The target is a bacterial enzyme of the acetyltransferase-like isoleucine patch superfamily.

Target sequence: MTHSGVPATTKVWQHVVILPDARIGENCNICSHVFIENDVVIGDDVTIKNGCLIYDGVRIGHGAFIGPGVVFTNDRYPRARGYYSEREIVFEPTVIEEGVAIGANSTIICGVTIGKDAMIGAGSVVTRDIPRGTKAFGNPARVVGKAPHIKGA

Starting binder: SNSAAMARFLRRYAARLERRGKKKDARLVREKLALMANPKATEAEFERAYRRVEKSPSKAFRKEMAFFFREYLRRRFGRRS

The two are predicted to dock like this:
């Protein structure tokens, strides 16, 4: 896979795979061993640390920080292709709003929205929407307060 | 540019919606595309188009368009949300 569609201002480290239809903004930092599928849109000034798996349906807003080893799921009911003749496909995008920080080794279940400036603690499993400006962690992740980088929020 | 890349993504999205029979939603995406192609289009015109999107019964469609609305307005008009 090539990185020809990635802006020159975005740094892409070695061993990154970006499928050709993905759209990645300016001034991003995409660290080694990240995988990004086709139906992915990433805004500007985004940092994606090593080993993240970013599958179809993921939208990442500007200024987000995605810690190392974060996995975004994209299918609530995965089955091997061809085993079932039809299944309901979840079309709801997974949205990481601007300024969100996601701690290392977290799992983000498809279809959730993590609200603007929220902070997700390391090792979390996010199964529901997270309100803007809040801090959450755990498995399943629970809101525990306001995010530490938001004044007056 | 990033605006051209967003337009290409939205054109593909509209085509996907049509293939799945979501013609009203696809028309709304094309309305946004037409505004993006108009250098004189105002922020208010984009907001009116987005309010029509919010009436769609499809949660997935509303979330998708909300993401693109916010990202595009920031780039074109310098808005901070």
């Amino acid at each position: 896979m090539t990185h020809s569609g990635v802006p020159a201002t975005t740094k892409v480290w070695q061993h990154v795979v970006i499928l050709p239809d993905a759209r990645i903004g300016e001034n991003c930092n995409i660290c080694s061993h990240v995988f990004i599928e086709n139906d992915v849109v990433i805004g500007d000034d985004v940092t994606i640390k090593n080993g993240c798996l970013i599958y179809d349906g993921v939208r990442i807003g500007h200024g987000a920080f995605i810690g190392p080893g974060v996995v975004f799921t994209n299918d609530r009911y995965p089955r091997a292709r061809g085993y079932y003749s039809e299944r309901e496909i979840v079309f709801e995008p997974t949205v990481i709003e601007e300024g969100v920080a996601i701690g290392a080794n977290s799992t983000i279940i498809c279809g959730v929205t993590i609200g603007k400036d929220a902070m997700i603690g390391a090792g979390s499993v996010v199964t529901r929407d997270i309100p803007r400006g809040t801090k959450a962690f755990g498995n399943p992740a629970r809101v525990v307060g306001k995010a530490p980088h938001i004044k007056g929020a | 540019s990033n605006s051209a890349a967003m337009a290409r993504f939205l054109r593909r999205y509209a085509a996907r919606l049509e293939r799945r029979g979501k013609k009203k939603d696809a028309r709304l995406v094309r309305e946004k595309l037409a505004l993006m192609a108009n250098p004189k289009a105002t922020e208010a015109e984009f907001e009116r188009a987005y309010r029509r999107v919010e009436k769609s019964p499809s949660k997935a469609f509303r979330k998708e368009m909300a993401f693109f609305f916010r990202e595009y307005l920031r780039r074109r008009f310098g808005r901070r949300s």

Every structure and change in binding described here comes from a computational model, and none has been measured.

## Trial 1: R75→H

What happens when histidine replaces the binder's R75, which forms a salt bridge from helix 4 to the target's D44? Computed binding holds steady, so the starting design remains the baseline, the best design so far. H75 hydrogen-bonds to D44, apparently an adequate substitute.

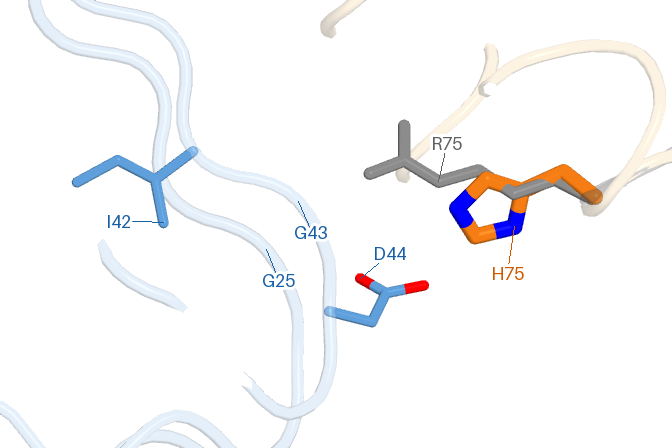
R75→H near target G25 and D44, with the old side chain gray, the new one orange and target residues blue. Dashes in these pictures mark polar contacts in a single prediction; some don't hold up in repeat predictions, and the text doesn't count them.

## Trial 2: F68→E

The binder's F68, on helix 4, rests against the target's V41, so how does a charged glutamate fare there? Computed binding goes up sharply, and F68→E joins the baseline. E68 forms a salt bridge with target R23, while binder E64 settles against target R59 and binder F9 leaves it. Pairing with the positive arginine is probably worth more than covering the valine.

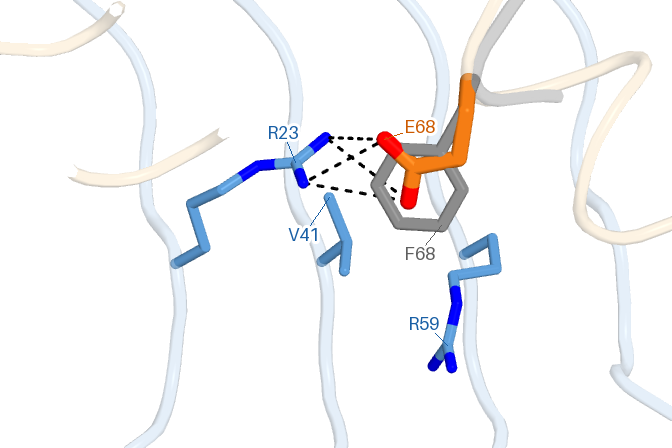
F68→E with target R23, V41 and R59.

## Trial 3: R80→A

Does it matter if binder R80, a loop residue that grazes target E98, shrinks to alanine? Computed binding is essentially unchanged, and the baseline stays. A80 makes no lasting contact, suggesting that the arginine contributes little.

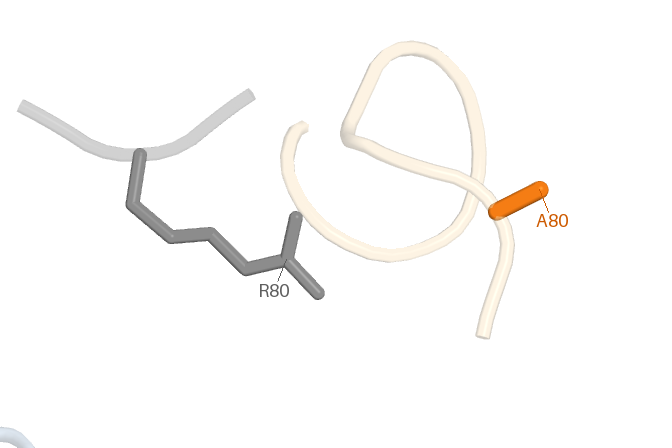
R80→A, with the old binder laid onto the new pose and no target residue close enough to draw.

## Trial 4: R74→F

On helix 4, binder R74 lies against target D44 and H62 and forms a salt bridge with D44. Can phenylalanine stand in? Computed binding stays level, and the edit is not kept. F74 still leans on H62, binder R70 gains a salt bridge to target E98, and binder E71 adds contacts with target G61 and H62. These may offset the lost bridge.

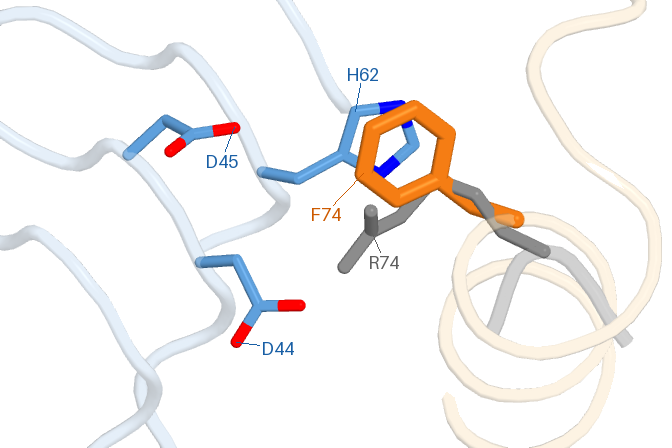
R74→F with target D44, D45 and H62.

## Trial 5: N2→F and E71→F

Binder N2, on helix 1, hydrogen-bonds to target E26, and binder E71, on helix 4, to the backbone of target H62. What if both become phenylalanine? Computed binding goes down, and the pair is dropped. F2 meets target R23, F71 covers target V41, G43 and H62, and neighboring contacts rearrange. The new packing may not repay the lost hydrogen bonds, though either edit could be responsible.

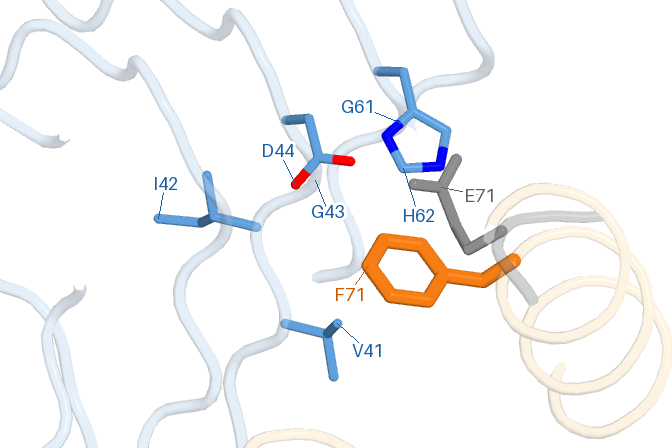
E71→F with target V41, G43 and H62.

## Trial 6: A5→W and E71→Y

How about tryptophan for binder A5, which touches target R23 from helix 1, together with tyrosine for binder E71, the partner of target H62's backbone? Computed binding goes down steeply, leaving the baseline in place. W5 spreads over target G5 and P20 through R23, while Y71 lies against target G43 and H62. The added contacts don't explain the drop, though this trial and the previous one both put a ring at position 71.

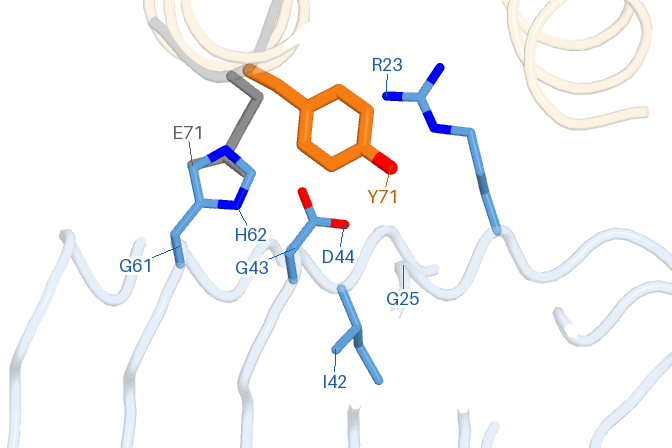
E71→Y with target R23, G43 and H62.

## Trial 7: R70→K and R74→L

The binder's helix 4 arginines R70 and R74 form salt bridges with target E97 and D44, respectively. What do lysine and leucine do in their places? They send computed binding down and are discarded. K70 pairs with target E98 instead, and L74 only brushes target H62. Losing both original bridges, along with the packing at position 74, is a plausible cause.

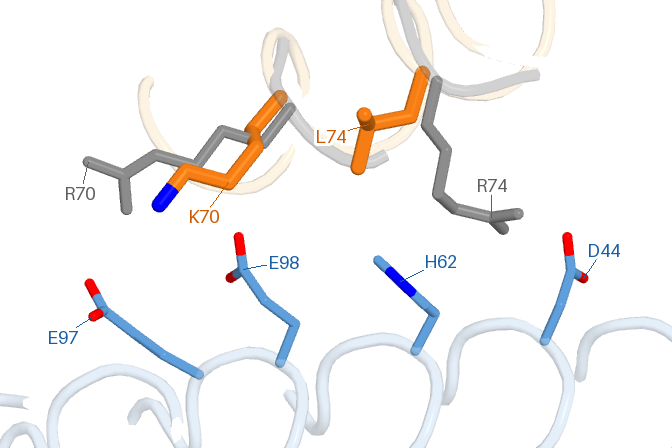
R70→K and R74→L with target D44, H62, E97 and E98.

## Trial 8: K63→F

Binder K63, on helix 4, lies along target E92 and P93, forms a salt bridge with E92, and hydrogen-bonds to target T113 and the backbones of P93 and G111. How does phenylalanine fare here? Computed binding goes down a long way, so K63 stays. The variant cannot be placed reliably on the target, leaving its contacts unknown. The likely problem is that a nonpolar ring can supply neither the charge nor the hydrogen bonds of lysine's amino group.

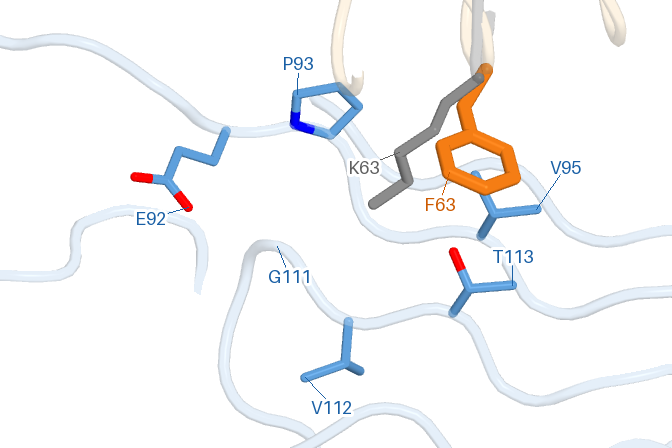
K63→F with target E92, P93, G111 and T113.

## Trial 9: R74→Q and R75→V

Binder R74 and R75 both form salt bridges with target D44, and R74 also touches target H62. What if they become glutamine and valine? Down goes computed binding, and neither edit is kept. Q74 hydrogen-bonds to target E98, V75 hardly reaches D44, and binder A60 slips off target E92. Since each arginine can be replaced singly, D44 may need at least one good partner.

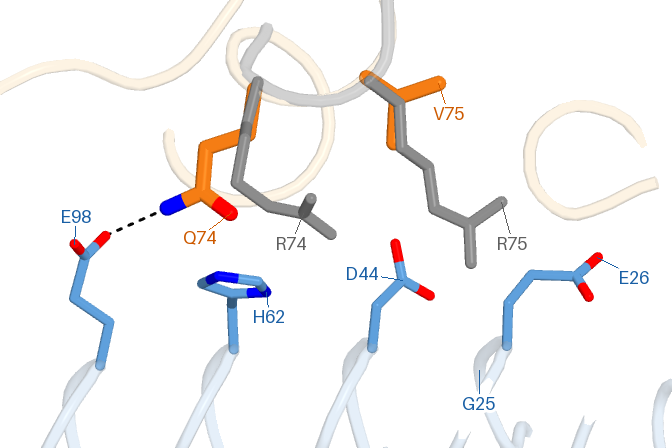
R74→Q and R75→V with target D44, H62 and E98.

## Trial 10: E68→Y

What does tyrosine offer in place of binder E68, which forms a salt bridge with target R23? Computed binding goes down heavily, and E68 remains. Y68 rests on target V41 and hydrogen-bonds to target R59, but binder A5 and M6 lose their hold on R23, and binder K63 loses its bond to target T113. With both phenylalanine and tyrosine far behind glutamate, negative charge looks like the deciding feature.

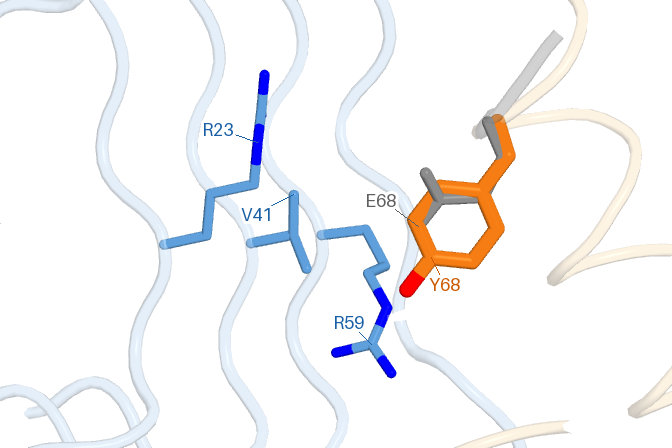
E68→Y with target R23, V41 and R59.

## Trial 11: R74→L and S81→Q

Binder R74 contacts target D44 and H62, while the binder's terminal S81 makes a backbone hydrogen bond to target K116. What comes of leucine and glutamine there? Computed binding goes down, so the baseline stands. L74 keeps only H62, Q81 has no stable partner, and binder K63 loses its bond to target T113. Target E98 gains a bridge to binder R70 but also sits near the like-charged binder E71. Lost polar contacts may be the cost, though neither edit is isolated.

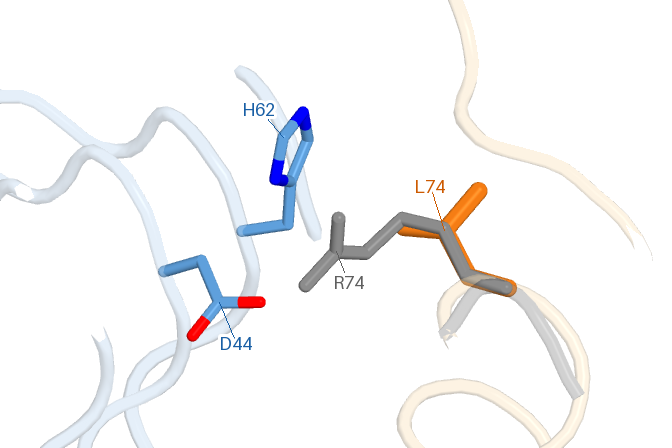
R74→L with target D44 and H62.

## Trial 12: A60→G

Binder A60 nestles against target E92 from helix 4, so what happens when glycine removes its methyl group? Computed binding hardly moves, and A60 is retained. G60 skims target F91, E92 and P93, and binder E71 ends up near the like-charged target D44. The methyl contact appears dispensable.

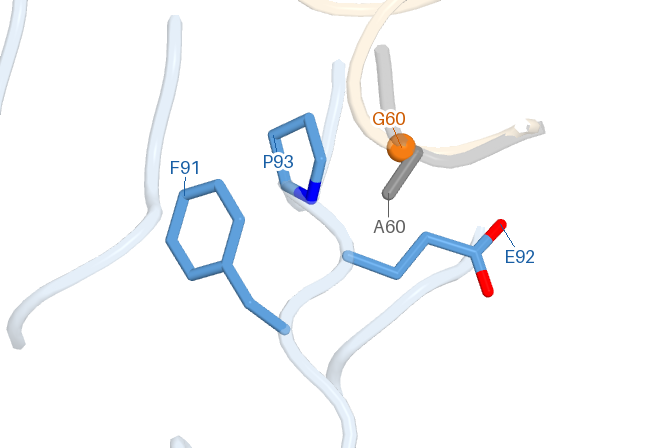
A60→G with target F91, E92 and P93.

## Trial 13: R75→T and R80→F

What if threonine replaces binder R75, bridged to target D44, while phenylalanine replaces binder R80, lightly touching target E98? There is no real change in computed binding, or in the baseline. T75 just reaches D44, F80 finds no regular partner, and binder R12 gains a hydrogen bond to the backbone of target D21. Binder R74 probably suffices for D44.

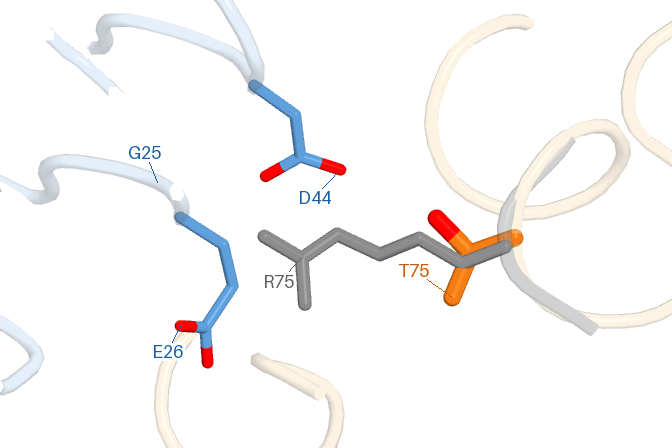
R75→T with target G25, E26 and D44.

## Trial 14: R16→K and E71→Q

Binder R16, on helix 1, sits near the likewise positive target R59, and binder E71 hydrogen-bonds to the backbone of target H62. How do lysine and glutamine compare? Computed binding goes up, and both edits enter the baseline. K16 makes no persistent contact and Q71 hydrogen-bonds to target R23, while binder F9 and E64 lose packing against target V41 and R59, respectively. Reduced repulsion, the new hydrogen bond or both could explain the gain.

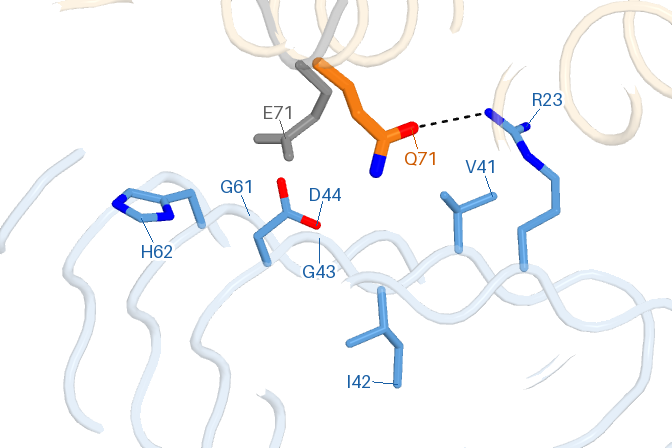
E71→Q with target R23, D44 and H62.

## Trial 15: A5→R and R74→E

Binder A5 now only grazes target R23, and binder R74 lies against target H62 and hydrogen-bonds to it. What follows from arginine at 5 and glutamate at 74? The pair takes computed binding down and is set aside. R5 touches target P7 and bonds to the backbone of target G5, while E74 stays on H62 but nears the negative target E98. The binder shifts, and its Q71 trades target R23 for G61. Repulsion or that shift may be responsible.

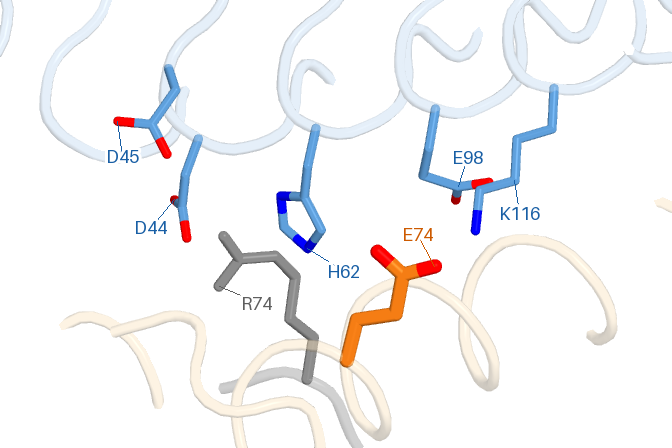
R74→E with target D44, H62 and E98.

## Trial 16: N2→Q

In this baseline, binder N2 makes only glancing contact with target P7, I24 and E26. Does the longer glutamine change anything? Computed binding stays about the same, and N2 is kept. Q2 hydrogen-bonds to the backbone of I24, but binder R70 loses its bridge to target E97, so the effects may cancel.

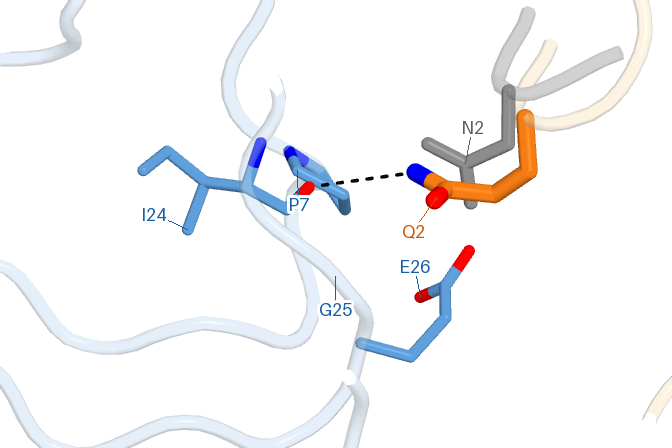
N2→Q with target P7, I24 and E26.

## Trial 17: K22→M

What about methionine for binder K22, a loop residue with no consistent target contact? Computed binding is flat, and the baseline carries on. M22 finds no partner either, presumably because it lies outside the interface.

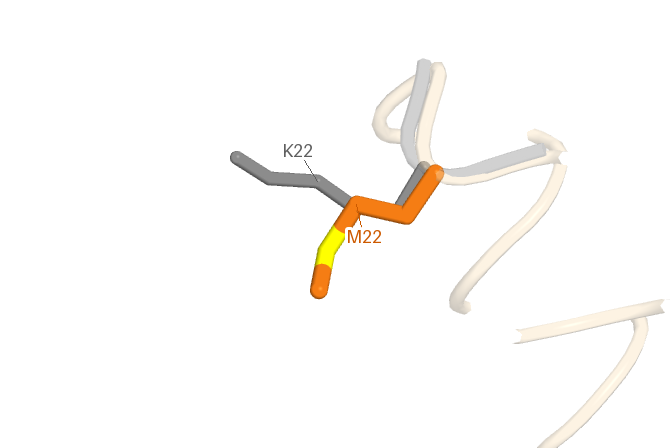
K22→M, with no target residue close enough to draw.

## Trial 18: F9→R and A60→I

Binder F9, on helix 1, brushes target R23, D39 and R59, and binder A60 rests on target E92. How do arginine and isoleucine fare there? Computed binding goes down by a wide margin, and both are rejected. R9 forms a salt bridge with D39 and touches target V41, but sits near the positive R23 and R59. I60 presses on target E92 and P93, and binder K63 loses its bond to target T113. Repulsion at 9 and crowding at 60 are both plausible causes.

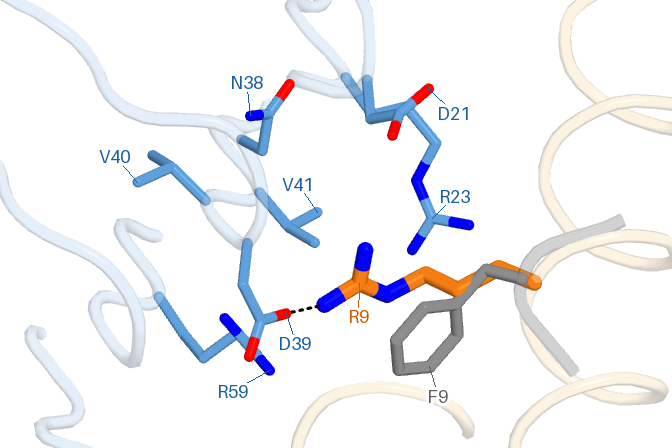
F9→R with target R23, D39, V41 and R59.

## What this target wants

The best design comes from trial 14 and carries R16→K, F68→E and E71→Q. Its computed binding is far above that of the start, and its interface is predicted with confidence.

Final binder: SNSAAMARFLRRYAAKLERRGKKKDARLVREKLALMANPKATEAEFERAYRRVEKSPSKAFRKEMAFEFRQYLRRRFGRRS

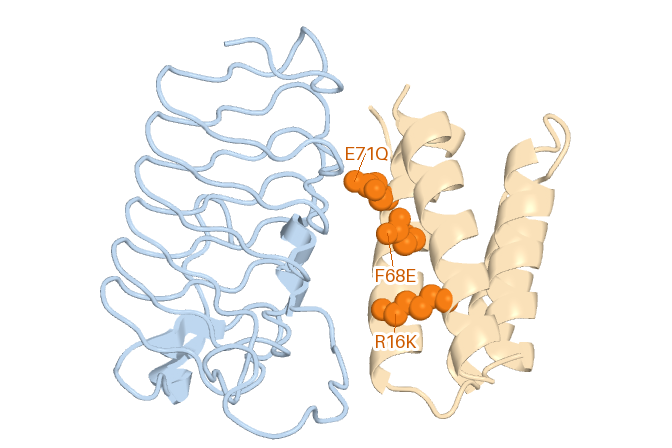
The final complex, with the target pale blue, the binder pale orange and the side chains from R16→K, F68→E and E71→Q as orange spheres.

The predictions favor an interface carried by the binder's helix 4, with charges matched to the target's. The clearest preferences are glutamate at 68, facing target R23, and lysine at 63, engaging target E92, T113 and nearby backbone. Aromatic replacements at either position cost a great deal. Binder F67 covers target V41 and R59 through G61, and binder K59 and E64 pair with target E92 and R59, although no trial edits these three.

Further along the helix, the predictions favor positive side chains at 70, 74 and 75, near target E97, H62 and D44, with some single replacements at 74 or 75 tolerated. Glutamine at 71 and lysine at 16 are favored as a pair, and a small residue suffices at 60.

The combined edits suggest, less firmly, what else to avoid: rings at 71, leucine or glutamate at 74, removing both partners of target D44, and a positive charge at 9 together with bulk at 60. On this surface, predicted binding tends to reward well-placed charges and hydrogen bonds more than added contact.